Engineer: The target is an APCDD1 domain-containing protein from a Deltaproteobacteria bacterium, possibly just one domain of it.

Target sequence: MNIRLAALIPFTFACGPKDAPVESAADSDAAPAALTGAELAGRWASGGCEAYDDGQGGKSYLTRDFTLTADTWTLDLGIFGDEACSYALFTVEITGPYTLGGLSQIVPGATEGDFAFGTIVWTAKDQGLADTFTGAGCGANAWEVDVPQDVSATGCIGVAHPIAECPTDHDVVALSNGQLFFGERITNMCEVDGRPKALGPFGLDPR

The binder is a nanobody, with both chains numbered sequentially.

Starting sequence: DVQLQASGGGSVQAGGSLRLSCVASQNLSKFDYMGWYRQVPGSQRERVALIILVFRNEAGSVEGRFTISRDNAKNSIYLQMNNLKPEDSAVYYCRAYGTTDYWGQGTQVTVSS

Folding the sequences together gives this model.
């Protein structure tokens, strides 16, 4: 079954964006309309090392660096073994087009977004992991540390799916307190009915 | 200086279940990834299941039948193997990797038709 980067256990801050009303048409401070690509265009990056816990003793540490135009997205994702994000295990670069829909009916103040996968490229930063990716048949098969591999056709270890099997990440986006939020990644976002039902725990800062 | 002790293998008829255990001599939190591999004589070891940080992966040939898990309080990882097939017969090895790569001694699984 599908093991995605979204298999991480989310940490939701209780006092977060839930106070941003979506549809107060009678309020003089009218709720924001759905976001546009022009509003998202720019660079958005993690404020620091983002820690995730699976509730079973597994921990991961991520950095996210998005470059958005009005209709394309690029993600540079760092995956680390330590809470300072100093020991990289592998990195991910994803590029593709995206489209925005209307306001989410489930997540107040969020806009639905479909982020299509154009290419998915991984780079191993650890030799044991390079050997593991080679043995798993990811990409071109012969992994070396610091040598990028295109995993678009193969996926890798169920963390990246072949693009043909999951062409689009069905997400939500919101701007709150000057930060960009994506949806929490606990459902199968390859499917429309897997679109997130809450914002993720970490906002991205404009760069 | 890290030791991994694999156990839980044995003989079982097709359709049966086994649970493999791997006990580490040190705290599992020190490892970036852990997993189960298997080897049939004359072949290279092949991946069965991994835990990388919070990510879990089971190989396609065992997807839906095998589940990897961990219990940090017991310094153990597990492989729950359901609906076993004769082609699952192999020696199963646990692995833990941080700065150094450690392997268990292996445990034999034999599935008869």
């Amino acid at each position: 079954m599908n093991i995605r980067l979204a298999a991480l256990i989310p940490f939701t801050f209780a006092c977060g964006p839930k106070d941003a009303p979506v549809e107060s048409a009678a309020d003089s401070d009218a709720a924001p309309a759905a976001l546009t690509g022009a509003e998202l265009a720019g660079r958005w990056a993690s404020g620091g090392c983002e820690a995730y816990d699976d509730g079973q003793g597994g921990k991961s540490y991520l950095t996210r660096d998005f470059t958005l135009t009005a209709d394309t997205w690029t993600l540079d994702l760092g995956i680390f073994g330590d809470e300072a994000c100093s020991y990289a295990l592998f990195t991910v670069e994803i590029t593709g087009p995206y489209t925005l829909g209307g306001l989410s009916q489930i997540v107040p103040g969020a806009t639905e977004g479909d982020f299509a996968f154009g290419t998915i490229v991984w780079t191993a930063k650890d030799q044991g992991l390079a050997d593991t990716f080679t043995g798993a048949g990811c990409g071109a098969n012969a992994w070396e540390v610091d040598v990028p591999q295109d995993v678009s056709a193969t996926g890798c270890i169920g963390v990246a799916h072949p693009i043909a099997e999951c062409p689009t990440d069905h997400d939500v986006v919101a701007l709150s307190n000057g930060q960009l939020f994506f949806g929490e990644r606990i459902t199968n976002m390859c499917e429309v009915d897997g679109r997130p039902k809450a914002l993720g725990p970490f906002g991205l800062d404009p760069r | 200086d890290v030791q991994l002790q694999a156990s839980g293998g044995g003989s079982v008829q097709a359709g049966g279940s086994l649970r493999l255990s791997c006990v580490a001599s040190q705290n599992l939190s020190k490892f970036d990834y852990m997993g189960w591999y298997r080897q049939v004589p004359g072949s290279q070891r092949e991946r069965v299941a991994l835990i990388i940080l919070v990510f879990r992966n089971e190989a396609g040939s065992v997807e839906g039948r095998f589940t990897i898990s961990r219990d940090n309080a017991k310094n153990s990882i597990y492989l729950q193997m359901n609906n076993l097939k004769p082609e699952d017969s192999a020696v199963y090895y646990c692995r833990a990797y941080g700065t150094t790569d450690y392997w268990g001694q292996g445990t034999q699984v034999t599935v008869s038709s």

Where is the site?

Analyst: It spans a target helix around L129, strands carrying S60 and L89, and loops around D54 and I157. Nothing is measured in a lab: structures and outcomes alike are computed. The starting design has no reliable pose.

Engineer: The first trial changes the binder's F to R at position 55, R to K at 95 and Y to N at 97. Does predicted binding go down?

Analyst: Yes, it goes down, so the start remains the running best. Neither design docks convincingly, so contacts cannot explain this.

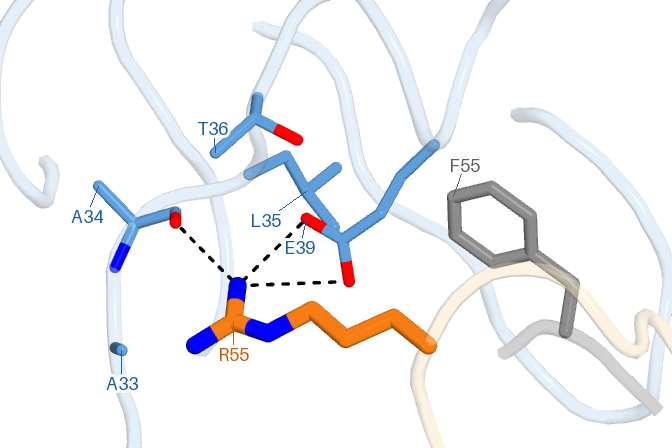
F to R at position 55 near target L35, T36 and E39, with the old binder laid onto the new pose, the old side chain gray, the new orange and the target blue. Throughout, dashed lines are the polar contacts of just the one model drawn; the text counts only contacts that most of the models share.

Engineer: Do D to Y at position 32 and V to S at 54 raise, lower or preserve predicted binding?

Analyst: They raise it greatly, giving a new running best with a defined pose. In CDR1, Y32 rests against target G81, Y87 and L89, a greasy patch that probably suits a ring better than a charge. In CDR2, S54 meets target D54 and G58 and hydrogen-bonds to S60 through both backbone and side chain, the latter impossible for valine. Either substitution could be responsible.

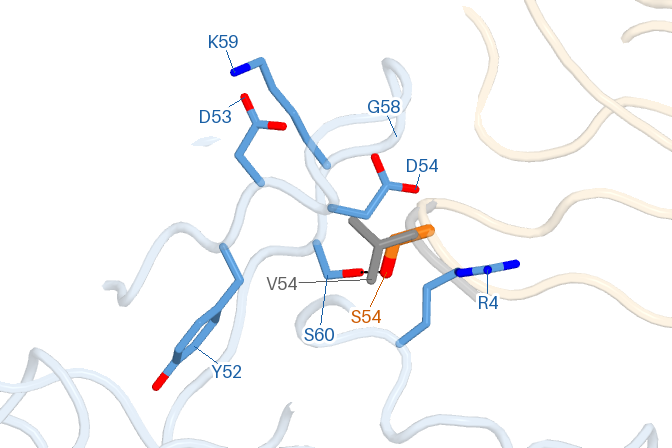
V to S at position 54, with target D54, G58 and S60.

Engineer: With Y to T at position 33 and N to D at 57, would binding suffer?

Analyst: No, predicted binding improves greatly, and both are kept. Y33 lay against target G128 and L129, whereas T33 only grazes L129 and T132. The smaller residue may let CDR3 approach the helix: binder R95 now hydrogen-bonds to T132, and Y97 to the G128 backbone. D57 still touches target I157, but its backbone hydrogen bond moves from I157 to G158.

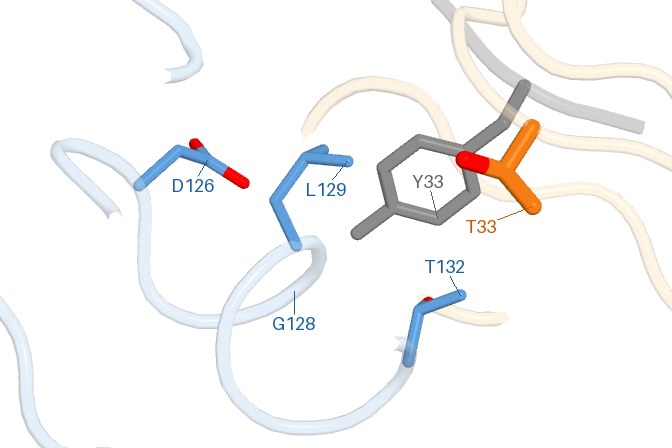
Y to T at position 33, with target G128, L129 and T132.

Engineer: Take I to V at position 52 and L to V at 53. Stronger or weaker than the running best?

Analyst: Much weaker in the prediction, so both are dropped. V52 still touches target I157, but V53 meets I79 instead of L89, and binder S54 loses G58 and K59. Shorter side chains may seat CDR2 less snugly.

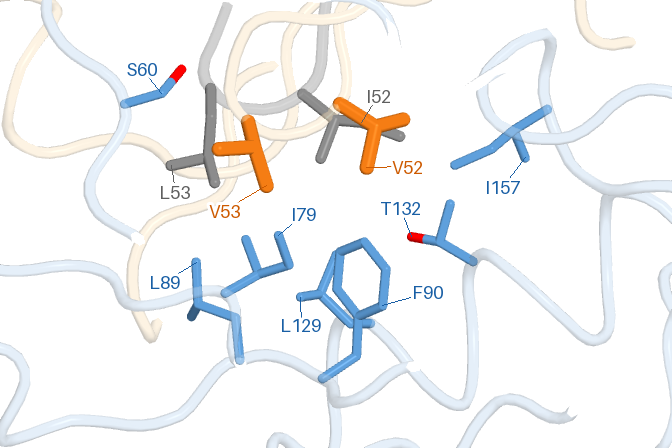
L to V at position 53 and I to V at 52, with target I79, L89 and I157.

Engineer: After Y to W at position 32 and F to L at 55, does predicted binding fall?

Analyst: Yes, sharply, and neither is kept. W32 retains the tyrosine's partners. F55 reached target L8, P10 and V159, while L55 reaches only V159. Binder S54 also loses its hydrogen bonds to S60, which may outweigh a new salt bridge from binder R70 to target D54.

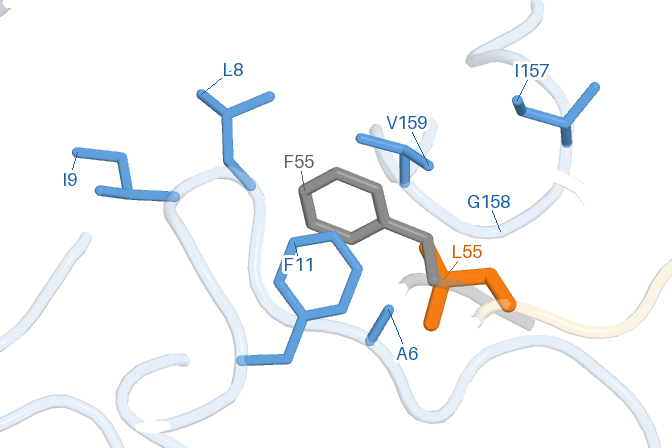
F to L at position 55, with target L8 and V159.

Engineer: Do T to N at position 33 and Y to L at 97 raise, lower or preserve it?

Analyst: They lower predicted binding greatly and are discarded. N33 gains a hydrogen bond to target T132, but binder R95 loses its own. Y97 hydrogen-bonded to target D126 and the G128 backbone, while L97 merely touches G128. Losing the tyrosine's hydroxyl and reach is a plausible cost.

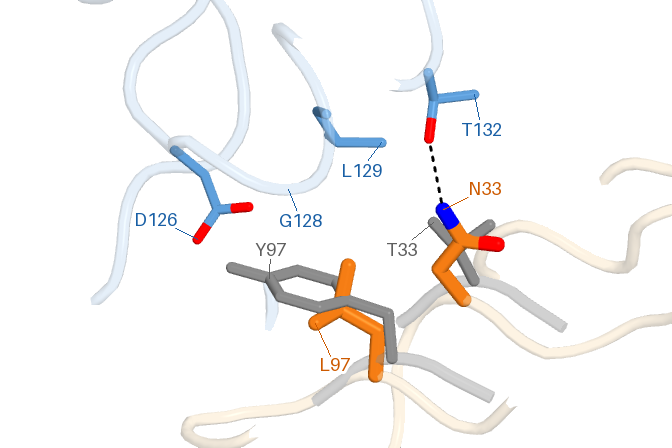
Y to L at position 97 and T to N at 33, with target D126, G128 and T132.

Engineer: Would binding suffer from T to V at position 33, R to Y at 56 and G to R at 98?

Analyst: No, predicted binding improves, and this becomes the running best. V33 swaps a hydroxyl for a methyl and settles against target L129, a good hydrophobic match, although binder Y97 leaves that residue. R56 hydrogen-bonded to target Q56; Y56 instead lies against target D54 and hydrogen-bonds to it. R98 only brushes D126, where glycine had no steady contact. The credit cannot be divided.

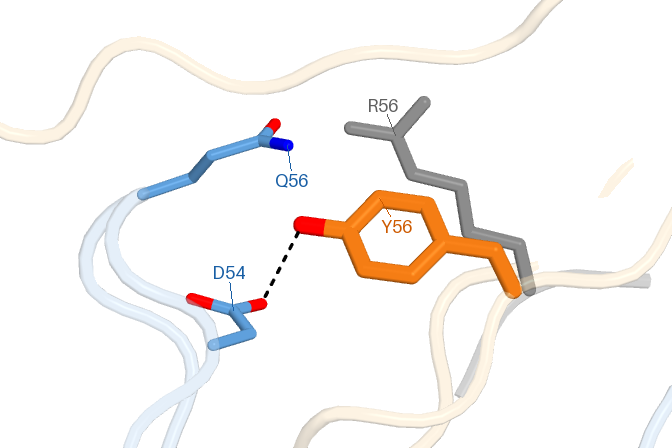
R to Y at position 56, with target D54 and Q56.

Engineer: With I to T at position 52, S to D at 54 and R to Y at 95, is the variant stronger or weaker?

Analyst: It is predicted to be far weaker, has no reliable pose and is dropped. I52 touched target I157, S54 bonded to S60, and R95 to T132. An aspartate beside the target's own D54 could be repelled, though the other substitutions may matter too.

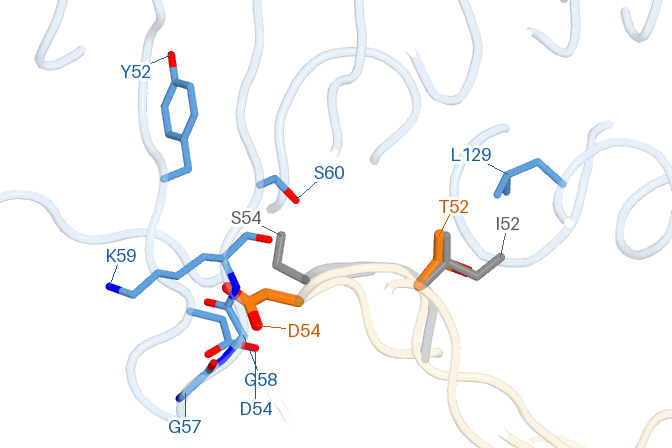
S to D at position 54 and I to T at 52, laid onto the earlier pose near target D54, S60 and L129.

Engineer: After Y to N at position 32 and R to Y at 95, does predicted binding go down?

Analyst: Yes, it does, so the running best stands. N32 keeps target L89 but loses G81 and Y87, presumably for lack of a ring. Y95 finds no steady partner where arginine bonded to T132, and binder D57 loses its bond to G158.

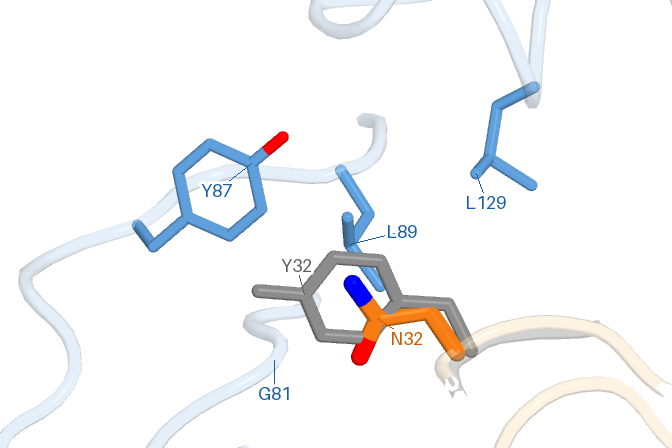
Y to N at position 32, with target G81, Y87 and L89.

Engineer: What do L to A at position 50, I to L at 52 and Y to K at 97 do to binding?

Analyst: They lower it greatly in the prediction and are discarded. L50 only grazed target T132, whereas I52 contacted I157 and Y97 held D126 and G128. Lysine might seem to suit D126, but with no dependable pose the cause is unclear.

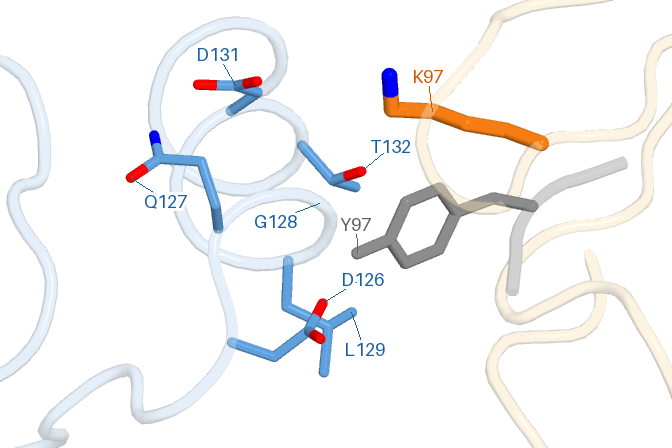
Y to K at position 97, with target D126, G128 and L129.

Engineer: With V to G at position 33 and Y to T at 56, would binding suffer?

Analyst: Yes, predicted binding suffers badly, and neither stays. G33 has no side chain to offer target L129. T56 loses target D54 and only skims R4 and I157. The binder shifts and its S54 loses the backbone bond to S60, suggesting that the replaced side chains helped fix the orientation.

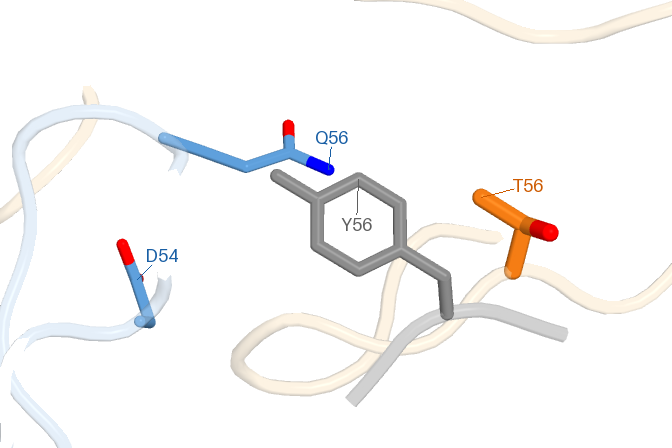
Y to T at position 56, with target D54 and Q56.

Engineer: Consider Y to Q at position 56, R to F at 95 and Y to N at 97. Stronger or weaker?

Analyst: Far weaker by prediction, so it is dropped. No trustworthy pose remains. The old side chains hydrogen-bonded to target D54, T132 and D126, respectively, so this probably disturbs both ends of the interface at once.

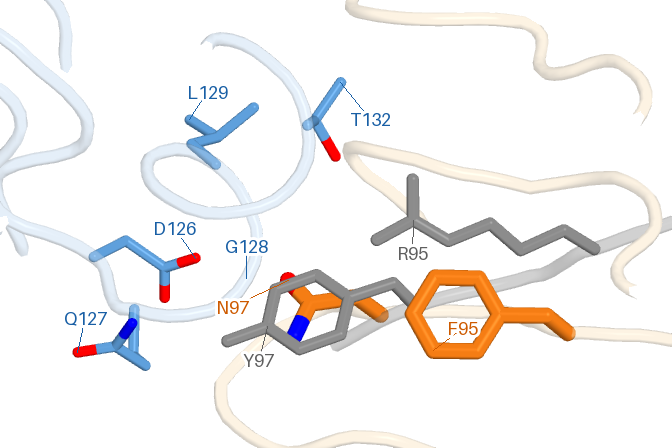
Y to N at position 97 and R to F at 95, with target D126, G128 and T132.

Engineer: After L to F at position 53, S to G at 54 and D to E at 57, does predicted binding fall?

Analyst: Yes, steeply, and none is retained. The binder sits differently: F53 reaches target L89, F90 and L129 but leaves S60. G54 loses serine's bonds to S60, and the longer E57 loses the bond to G158. Extra hydrophobic contact apparently cannot make up for these losses.

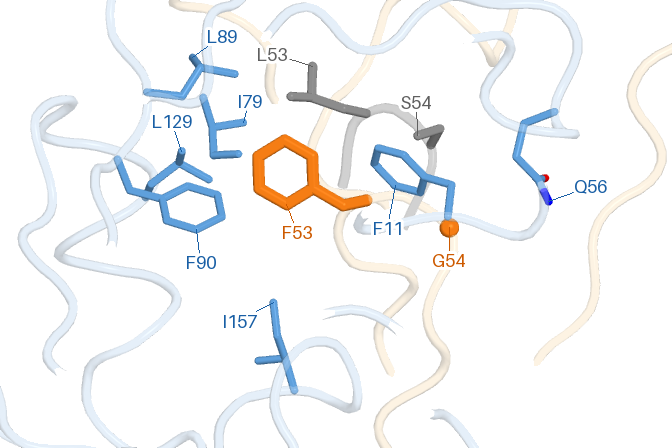
L to F at position 53 and S to G at 54, with target Q56, L89, F90 and L129.

Engineer: Do V to T at position 33 and Y to F at 97 raise, lower or preserve predicted binding?

Analyst: They lower it greatly and are discarded. T33 returns to grazing target L129 and T132. F97 touches G128 but loses the hydrogen bonds to D126 and G128. Since an earlier running best tolerated T33, the missing tyrosine hydroxyl is the likelier cause, though it is not isolated.

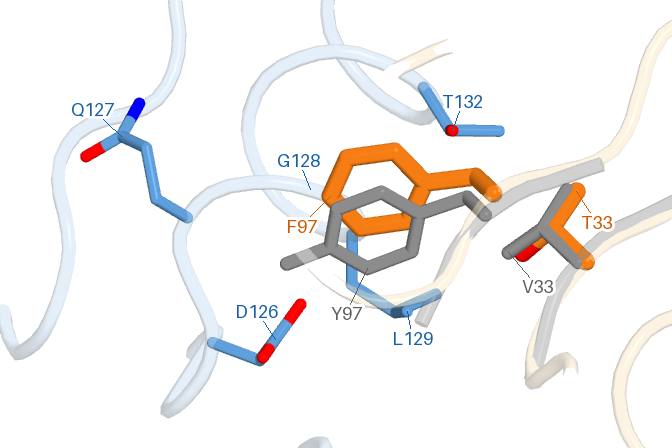
Y to F at position 97 and V to T at 33, with target D126, G128 and L129.

Engineer: Would binding suffer with I to Y at position 52, Y to F at 56 and Y to F at 97?

Analyst: Yes, severely in the prediction, so the running best is unchanged. The variant has no credible pose. The phenylalanines lack the hydroxyls suited to target D54 and D126, and Y52 may be too bulky where isoleucine met I157.

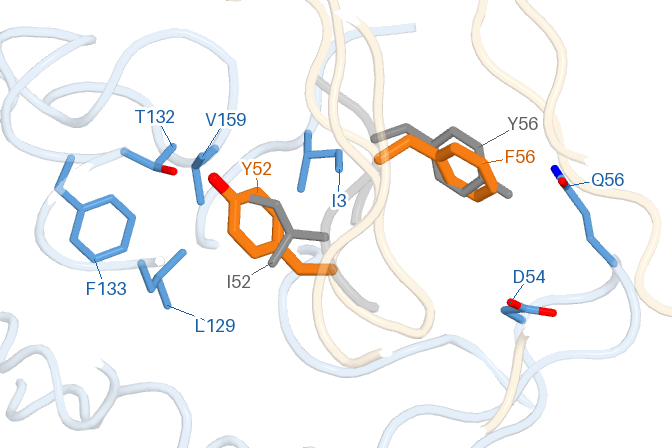
Y to F at position 56 and I to Y at 52, with target D54, L129 and T132.

Engineer: And R to F at position 95 with Y to N at 97: stronger or weaker?

Analyst: Much weaker, as predicted, and both are dropped. F95 cannot replace the hydrogen bond to target T132, and the short N97 loses D126 and only skims G128. A pose survives, unlike when Q56 accompanied this pair, which suggests binder Y56 helps hold it.

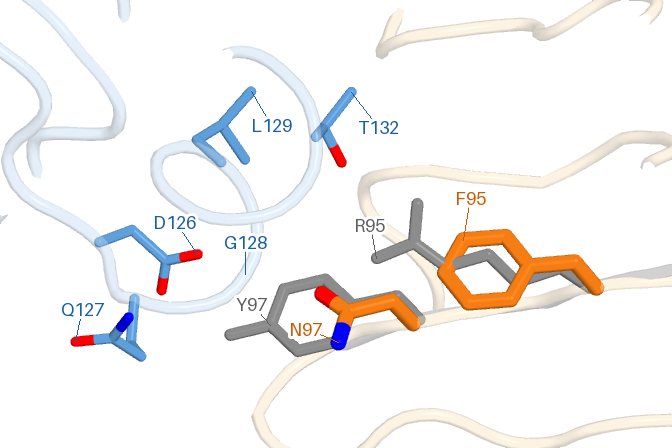
Y to N at position 97 and R to F at 95, with target D126, G128 and T132.

Engineer: Which design is best overall?

Analyst: The one from the seventh trial, carrying Y32, V33, S54, Y56, D57 and R98. Its modelled interface is confident, and its predicted binding is far better than the start's.

Final sequence: DVQLQASGGGSVQAGGSLRLSCVASQNLSKFYVMGWYRQVPGSQRERVALIILSFYDEAGSVEGRFTISRDNAKNSIYLQMNNLKPEDSAVYYCRAYRTTDYWGQGTQVTVSS

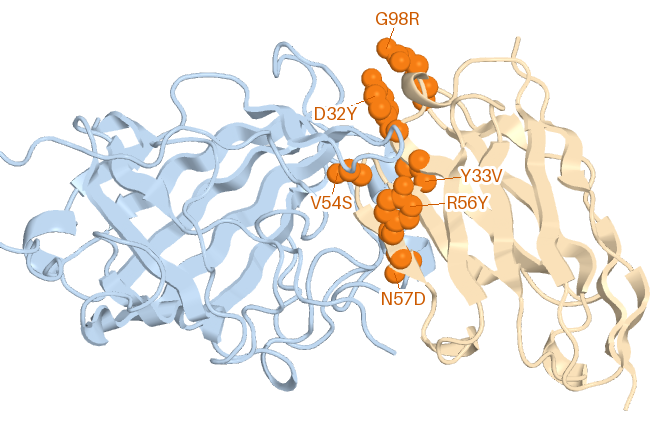
The final complex, with the target pale blue, the binder pale orange and side chains that differ from the start as orange spheres.

Engineer: What does this target want from a binder?

Analyst: The predictions favor hydrophobic packing combined with well-placed hydrogen bonds. For packing, they favor binder Y32 on target Y87 and L89, a compact V33 on L129, I52 on I157, L53 on L89, and F55 on I79 and V159. For hydrogen bonds, they favor a small binder S54 at target S60, Y56 at D54, D57 at the G158 backbone, a long R95 at T132, and Y97 at D126 and G128. Binder framework residues R47, R70 and N72 add contacts.

They disfavor removing the hydroxyls at binder positions 54, 56 and 97, putting aromatics at 95, and reshaping the hydrophobic side chains of CDR2. Every trial combines substitutions, so each single-position preference remains an inference.